The bacterial DUF4242 domain-containing protein poses a mixed chemical problem: its site combines hydrophobic side chains on β-strands with polar groups and scattered charges, so a binder must cover greasy surface without stranding groups that prefer water. All structures and binding effects here were computed, not measured.

Target sequence: MARIYQTRDMGMADIRAALVDHPGEADLCVRRVGSWGLADGDARWYICTNRQDAQVCVWFGSRGMAEVKICFVSDYTQAGWKTAHRLRGRFSR

Starting minibinder, 64 residues: MTREELYRVFEEALREYRSRGYSDNQILELLLLAKDQGEYGIDDEISDEEFEAAFREFLEEERR

This is the structural model for those sequences.
Amino acid sequence: MARIYQTRDMGMADIRAALVDHPGEADLCVRRVGSWGLADGDARWYICTNRQDAQVCVWFGSRGMAEVKICFVSDYTQAGWKTAHRLRGRFSR
Amino acid sequence: MTREELYRVFEEALREYRSRGYSDNQILELLLLAKDQGEYGIDDEISDEEFEAAFREFLEEERR
């Protein structure tokens, strides 16, 4: 279950990400979900209002500092990993 | 939250994220996440539609 908190402090981040505009540039296409119960797998993120509720803190920075490239998508069929990646399973545990 | 306070948030975020190479649309997406989290002190009574409209209005004024 991917319960995510966006941190503005890189030092507090579990994962450093870069946001990209197009799914073709992304390592992982993410659908944000509005309910905790829908946050299943790495590619469905529930954005927590409290850091303590989140499993993973993500910092969005430059591509040069990022471990993973993320594209937010609204189409449920587009969500998922686009590449083999060392972080598979890290968002959802 | 006043219009002036909101515009200071937009100015701060645009300066920070443009330096990281983000487009204005990407910055809006990140600000909407921050709004949901209560970051920057953004008033949660503002709807996402109102917030987006204010952001786009700020950008229009910046171009003048």

Substitutions were made in the binder, each on the running best, and were carried forward only where stated.

## Step 1: Positions 20 and 30

Lysine went in place of Arg20, which touched target Trp59, Phe60 and Gly61, and glutamine in place of Leu30, which rested on target Leu19 and Phe60. Computed binding went down. No reliable complex emerged; a polar amide may have suited that hydrophobic patch poorly, though either substitution could be responsible.

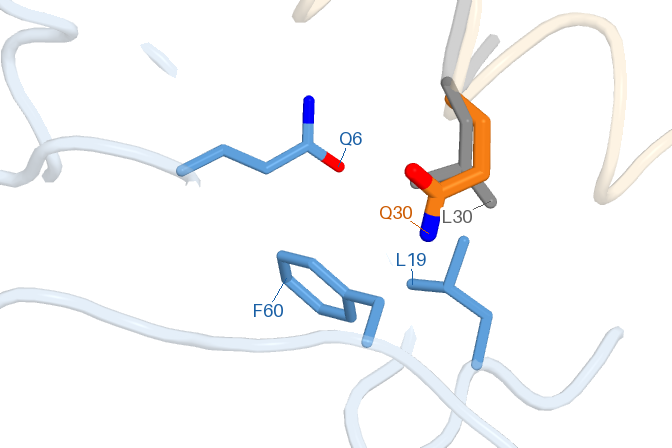
Glutamine (new, orange) in place of Leu30 (old, gray), with target Gln6, Leu19 and Phe60 (blue). Each close-up shows one of several predicted models, with close polar atoms joined by dashes; only those that persist from model to model count as bonds in the text.

## Step 2: Position 26

Alanine was put in place of Gln26, which hydrogen-bonded to target Asp21 and the Leu19 backbone. The modelled interface improved, making this the running best. Alanine only grazed those residues, but binder Ser23 gained a hydrogen bond to target Asp21, and binder Glu16 a salt bridge to target Arg8. The smaller side chain perhaps let its neighbours settle closer.

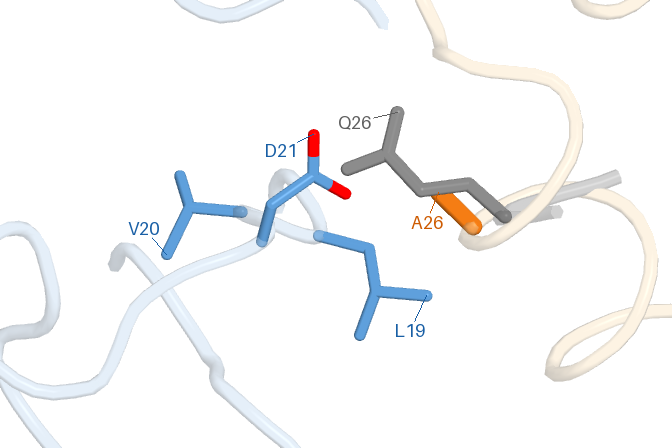
Alanine in place of Gln26, beside target Leu19, Val20 and Asp21.

## Step 3: Positions 33 and 36

Glutamate went in place of Leu33, nestled among target Gln6, Arg32, Ile47, Phe60 and Phe72, and glutamine in place of Asp36, salt-bridged to target Arg32. The pair was predicted to be very harmful. The binder could not be placed confidently, plausibly because a charge faced hydrophobic surface while a salt bridge was removed.

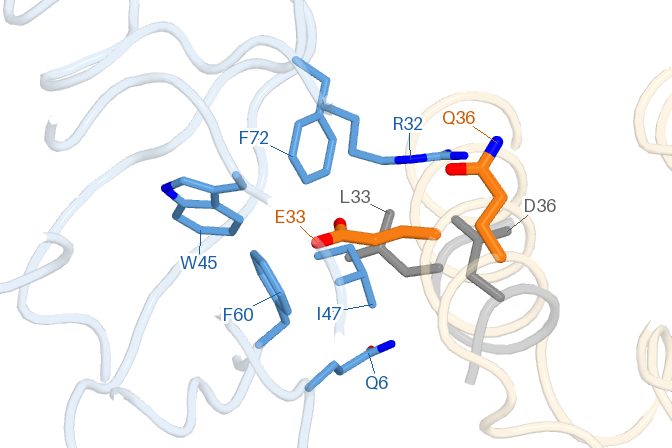
Glutamate in place of Leu33 and glutamine in place of Asp36, overlaid on the earlier pose near target Arg32, Ile47 and Phe60.

## Step 4: Positions 22 and 26

Leucine went in place of both Tyr22, which contacted target Phe60 and hydrogen-bonded to the Leu19 and Gly61 backbones, and Ala26, which grazed target Leu19 and Asp21. The modelled interface deteriorated. Leu26 lay against target Leu19, Val20 and Asp21, but Leu22 scarcely reached target Gly61, suggesting that the added packing could not compensate for the tyrosine.

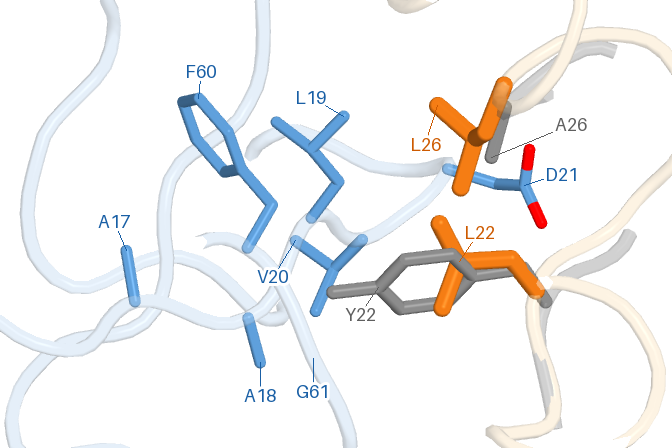
Leucine in place of Tyr22 and Ala26, with target Leu19, Asp21, Phe60 and Gly61.

## Step 5: Positions 23 and 33

This step put histidine in place of Ser23, the partner of target Asp21, and arginine in place of Leu33, seated against target Ile47, Phe60 and Phe72. Computed binding fell sharply. No dependable pose remained, hinting that this hydrophobic patch accepted neither sign of charge, although histidine may have contributed.

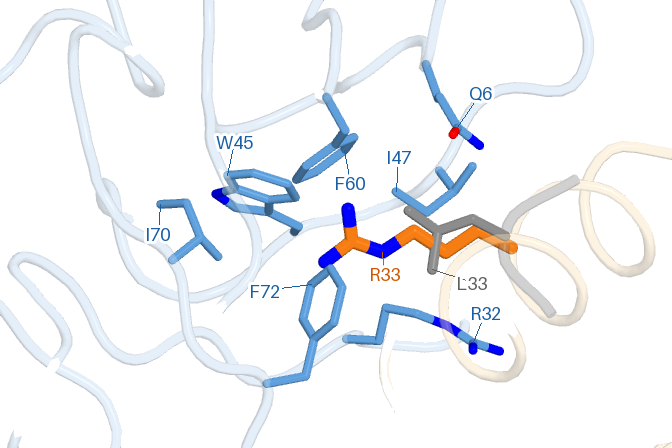
Arginine in place of Leu33, overlaid on the earlier pose near target Arg32, Ile47, Phe60 and Phe72.

## Step 6: Positions 34 and 37

Serine went in place of Ala34, which brushed target Gln6, and isoleucine in place of Gln37, which touched target Tyr5 and Ile47 and hydrogen-bonded to the Gln6 backbone. This was predicted to diminish binding. Ser34 stayed marginal, Ile37 met target Ile47 and Thr49, and binder Glu39 lost its hydrogen bond to target Tyr5. The missing hydrogen bonds probably mattered.

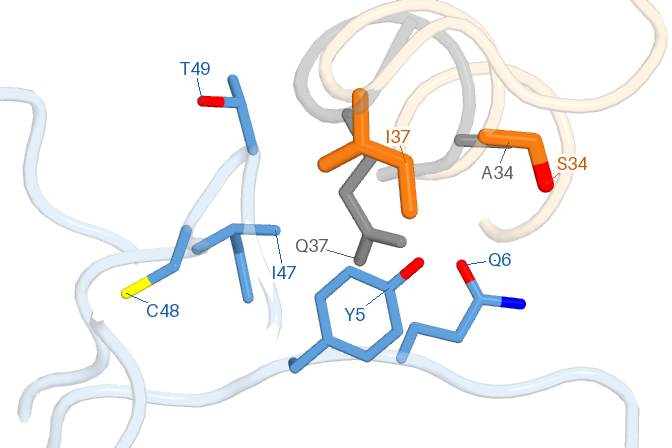
Isoleucine in place of Gln37 and serine in place of Ala34, near target Tyr5, Gln6, Ile47 and Thr49.

## Step 7: Positions 16 and 22

Phenylalanine was tried in place of Glu16, salt-bridged to target Arg8, with leucine in place of Tyr22, which engaged target Leu19, Phe60 and Gly61. The modelled interface deteriorated greatly. Phe16 found no steady partner, Leu22 touched only target Gly61, and binder Glu12 also lost target Arg8. Losing salt bridges and aromatic packing together may explain the drop.

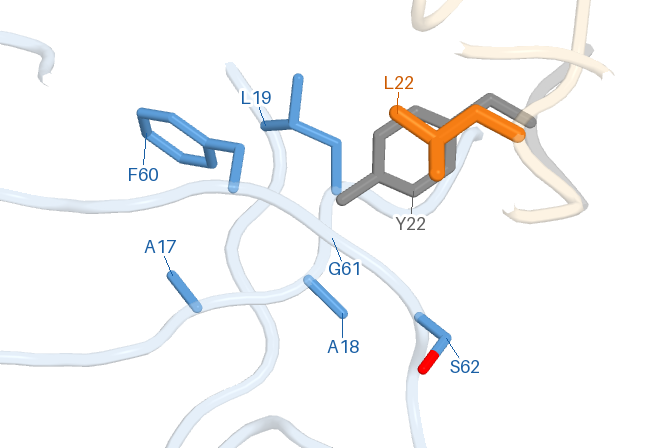
Leucine in place of Tyr22, near target Leu19, Phe60 and Gly61.

## Step 8: Positions 22 and 29

Phenylalanine went in place of Tyr22, removing the hydroxyl bonded to the target backbone, and threonine in place of Glu29, which leaned on target Phe72. Computed binding went up, and both joined the running best. Phe22 lay on target Phe60 and Gly61, while Thr29 spanned target Leu19 and Phe72. Target Arg8 exchanged binder Glu12 and Glu16 for Tyr17 and Glu39. The ring apparently mattered more than its hydroxyl, though neither substitution was isolated.

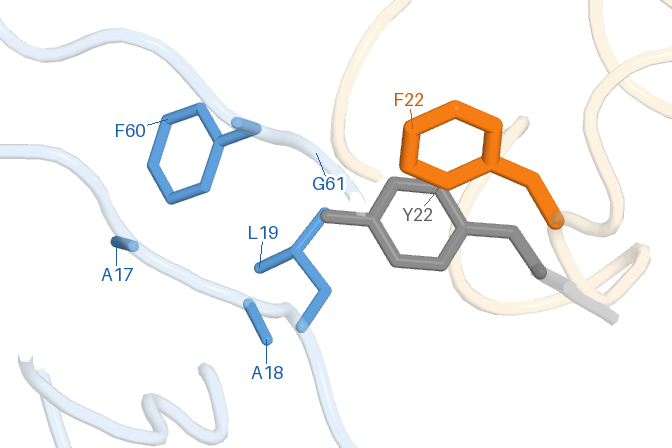
Phenylalanine in place of Tyr22, with target Leu19, Phe60 and Gly61.

## Step 9: Positions 32 and 39

Phenylalanine was put in place of both Leu32, which skimmed target Arg32, and Glu39, salt-bridged to target Arg8. The combination was predicted to be harmful. Phe32 remained peripheral, while Phe39 contacted target Tyr5, Gln6 and Arg8. Packing may have been a poor exchange for charge there, although other salt bridges to that arginine returned.

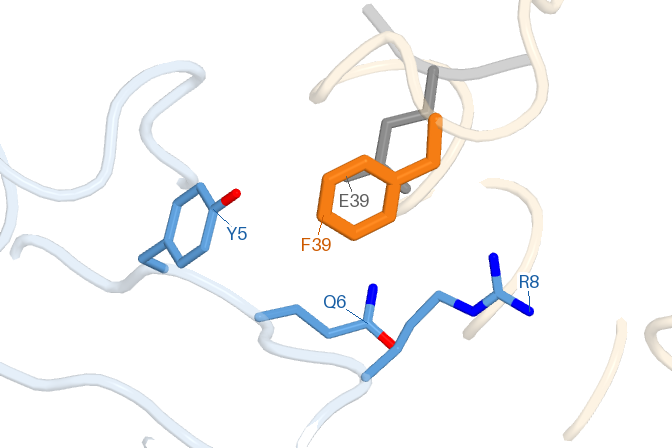
Phenylalanine in place of Glu39, beside target Tyr5, Gln6 and Arg8.

## Step 10: Position 56

Glutamine went in place of Arg56, a third-helix residue without lasting target contact. This was predicted to be harmless but no better, and was not kept. Glutamine also made no steady contact, presumably lying outside the interface.

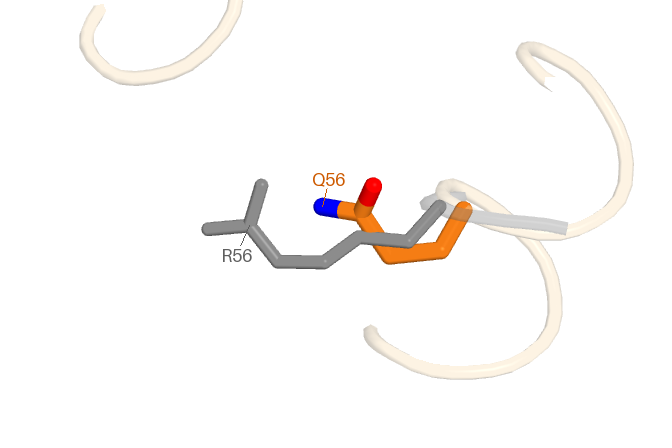
Glutamine in place of Arg56, with no target residue close enough to draw.

## Step 11: Positions 25 and 45

Arginine went in place of Asn25, which grazed target Asp21, and serine in place of Glu45, a loop residue with no steady target partner. Computed binding stayed about level. Arg25 hydrogen-bonded to the backbones of target Asp21 and Phe72, while binder Tyr17 lost target Arg8, possibly offsetting the gain.

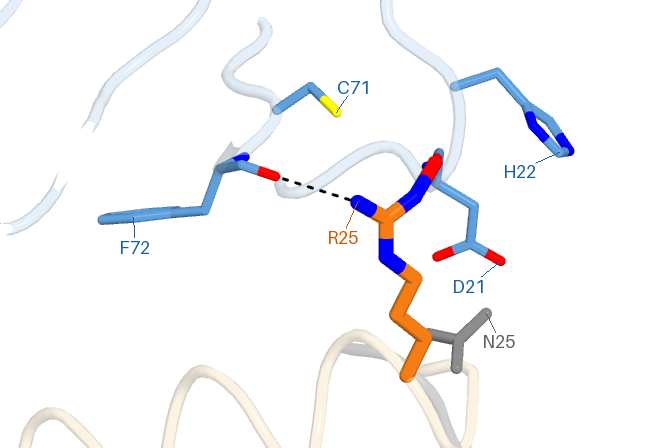
Arginine in place of Asn25, near target Asp21 and Phe72.

## Step 12: Positions 25 and 30

This step put tyrosine in place of Asn25, at the fringe of target Asp21, and phenylalanine in place of Leu30, against target Leu19 and Phe60. The pair was predicted to diminish binding severely. No trustworthy complex resulted; a ring may have crowded position 30, but tyrosine could share the blame.

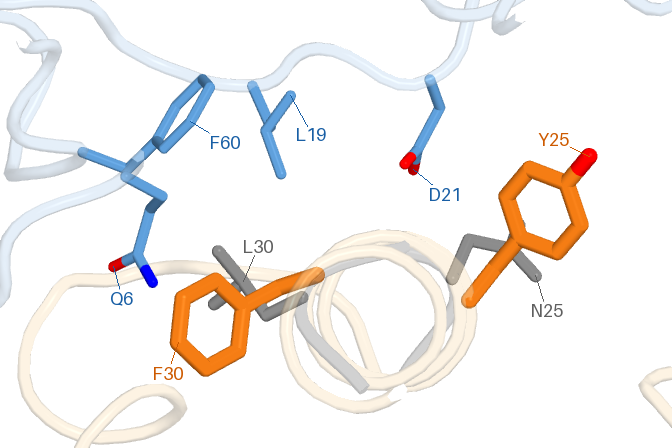
Phenylalanine in place of Leu30 and tyrosine in place of Asn25, with target Leu19, Asp21 and Phe60.

## Step 13: Positions 37 and 48

Leucine went in place of Gln37, bonded to the target's Gln6 backbone, and tryptophan in place of Asp48, salt-bridged from the third helix to target Arg32. Computed binding went down steeply. The binder's placement became uncertain, perhaps because both polar anchors were removed together.

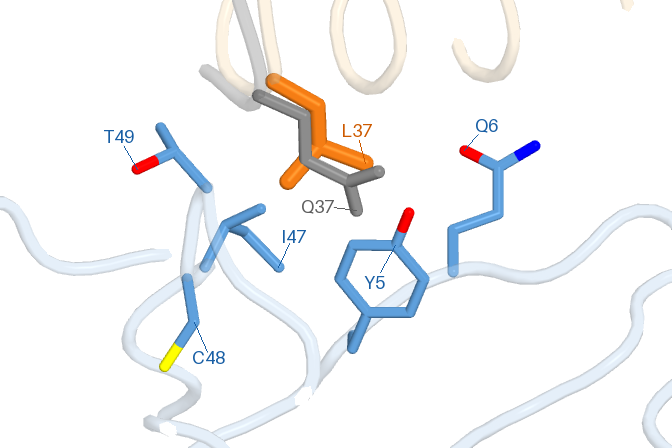
Leucine in place of Gln37, near target Tyr5, Gln6 and Ile47.

## Step 14: Position 23

Threonine was tried in place of Ser23, the loop residue hydrogen-bonded to target Asp21. The modelled interface fared about the same, so serine stayed. Threonine preserved the bond, suggesting either hydroxyl served, and added packing there, while binder Phe22 lost contact with target Phe60.

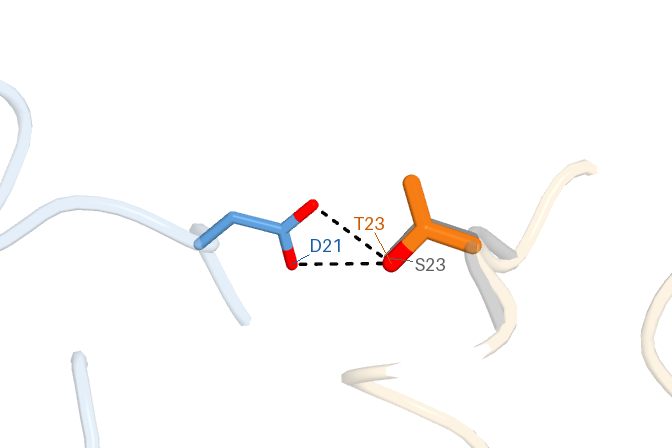
Threonine in place of Ser23, beside target Asp21.

## Step 15: Positions 33 and 40

Isoleucine went in place of Leu33, amid target Gln6, Arg32, Ile47, Phe60 and Phe72, and aspartate in place of Tyr40, hydrogen-bonded to target Arg8. The pair was predicted to boost binding and entered the running best. Ile33 retained target Gln6, Ile47 and Phe60, Asp40 salt-bridged target Arg8, and binder Glu39 hydrogen-bonded to target Tyr5. Added charge pairing with preserved hydrophobic contact plausibly helped, though the contributions cannot be separated.

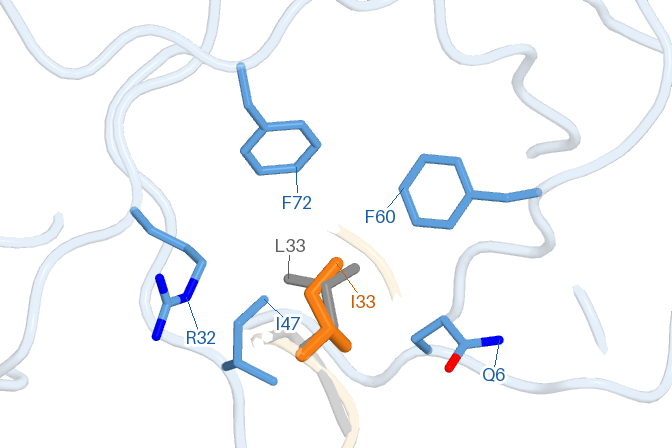
Isoleucine in place of Leu33, with target Gln6, Arg32, Ile47, Phe60 and Phe72.

## Step 16: Positions 23 and 33

Arginine went in place of Ser23, bonded to target Asp21, and tyrosine in place of Ile33, against target Gln6, Ile47 and Phe60. The modelled interface deteriorated markedly. No convincing pose was found; tyrosine may have been too bulky, or the serine hydroxyl was missed.

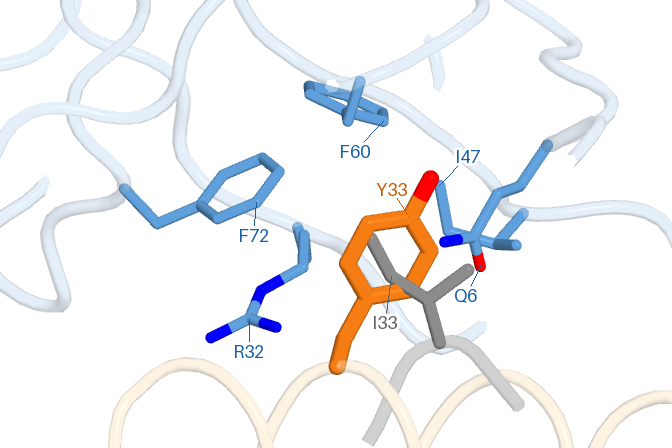
Tyrosine in place of Ile33, near target Gln6, Ile47 and Phe60.

## What the predictions favored

The overall best came from step 15, with predicted binding far better than the start and a confidently modelled interface. It carried Phe22, Ala26, Thr29, Ile33 and Asp40.

Final sequence: MTREELYRVFEEALREYRSRGFSDNAILTLLLIAKDQGEDGIDDEISDEEFEAAFREFLEEERR

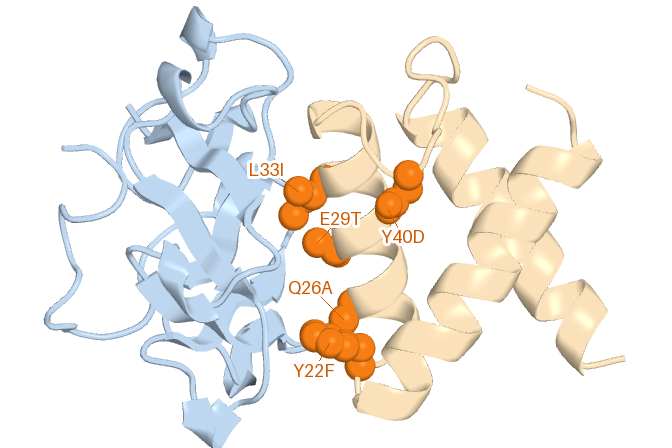
The final complex, with the target pale blue, the binder pale orange and side chains differing from the start as orange spheres.

Most substitutions came in pairs, so individual preferences remain inferences. The predictions favored a second helix presenting compact side chains to target Leu19, Ile47, Phe60 and Phe72: alanine at 26, threonine at 29, leucine at 30 and isoleucine or leucine at 33, flanked by an aromatic ring at 22. Around that core they favored a small hydroxyl side chain at 23 for target Asp21, glutamine at 37 for the target's Gln6 backbone, and acids at 36 and 48 for target Arg32 and at 39 and 40 for target Arg8. They disfavored designs with charge at 33, glutamine at 30, aromatic bulk at either, leucine at 22, or hydrophobic replacements for the polar anchors at 37, 39 and 48.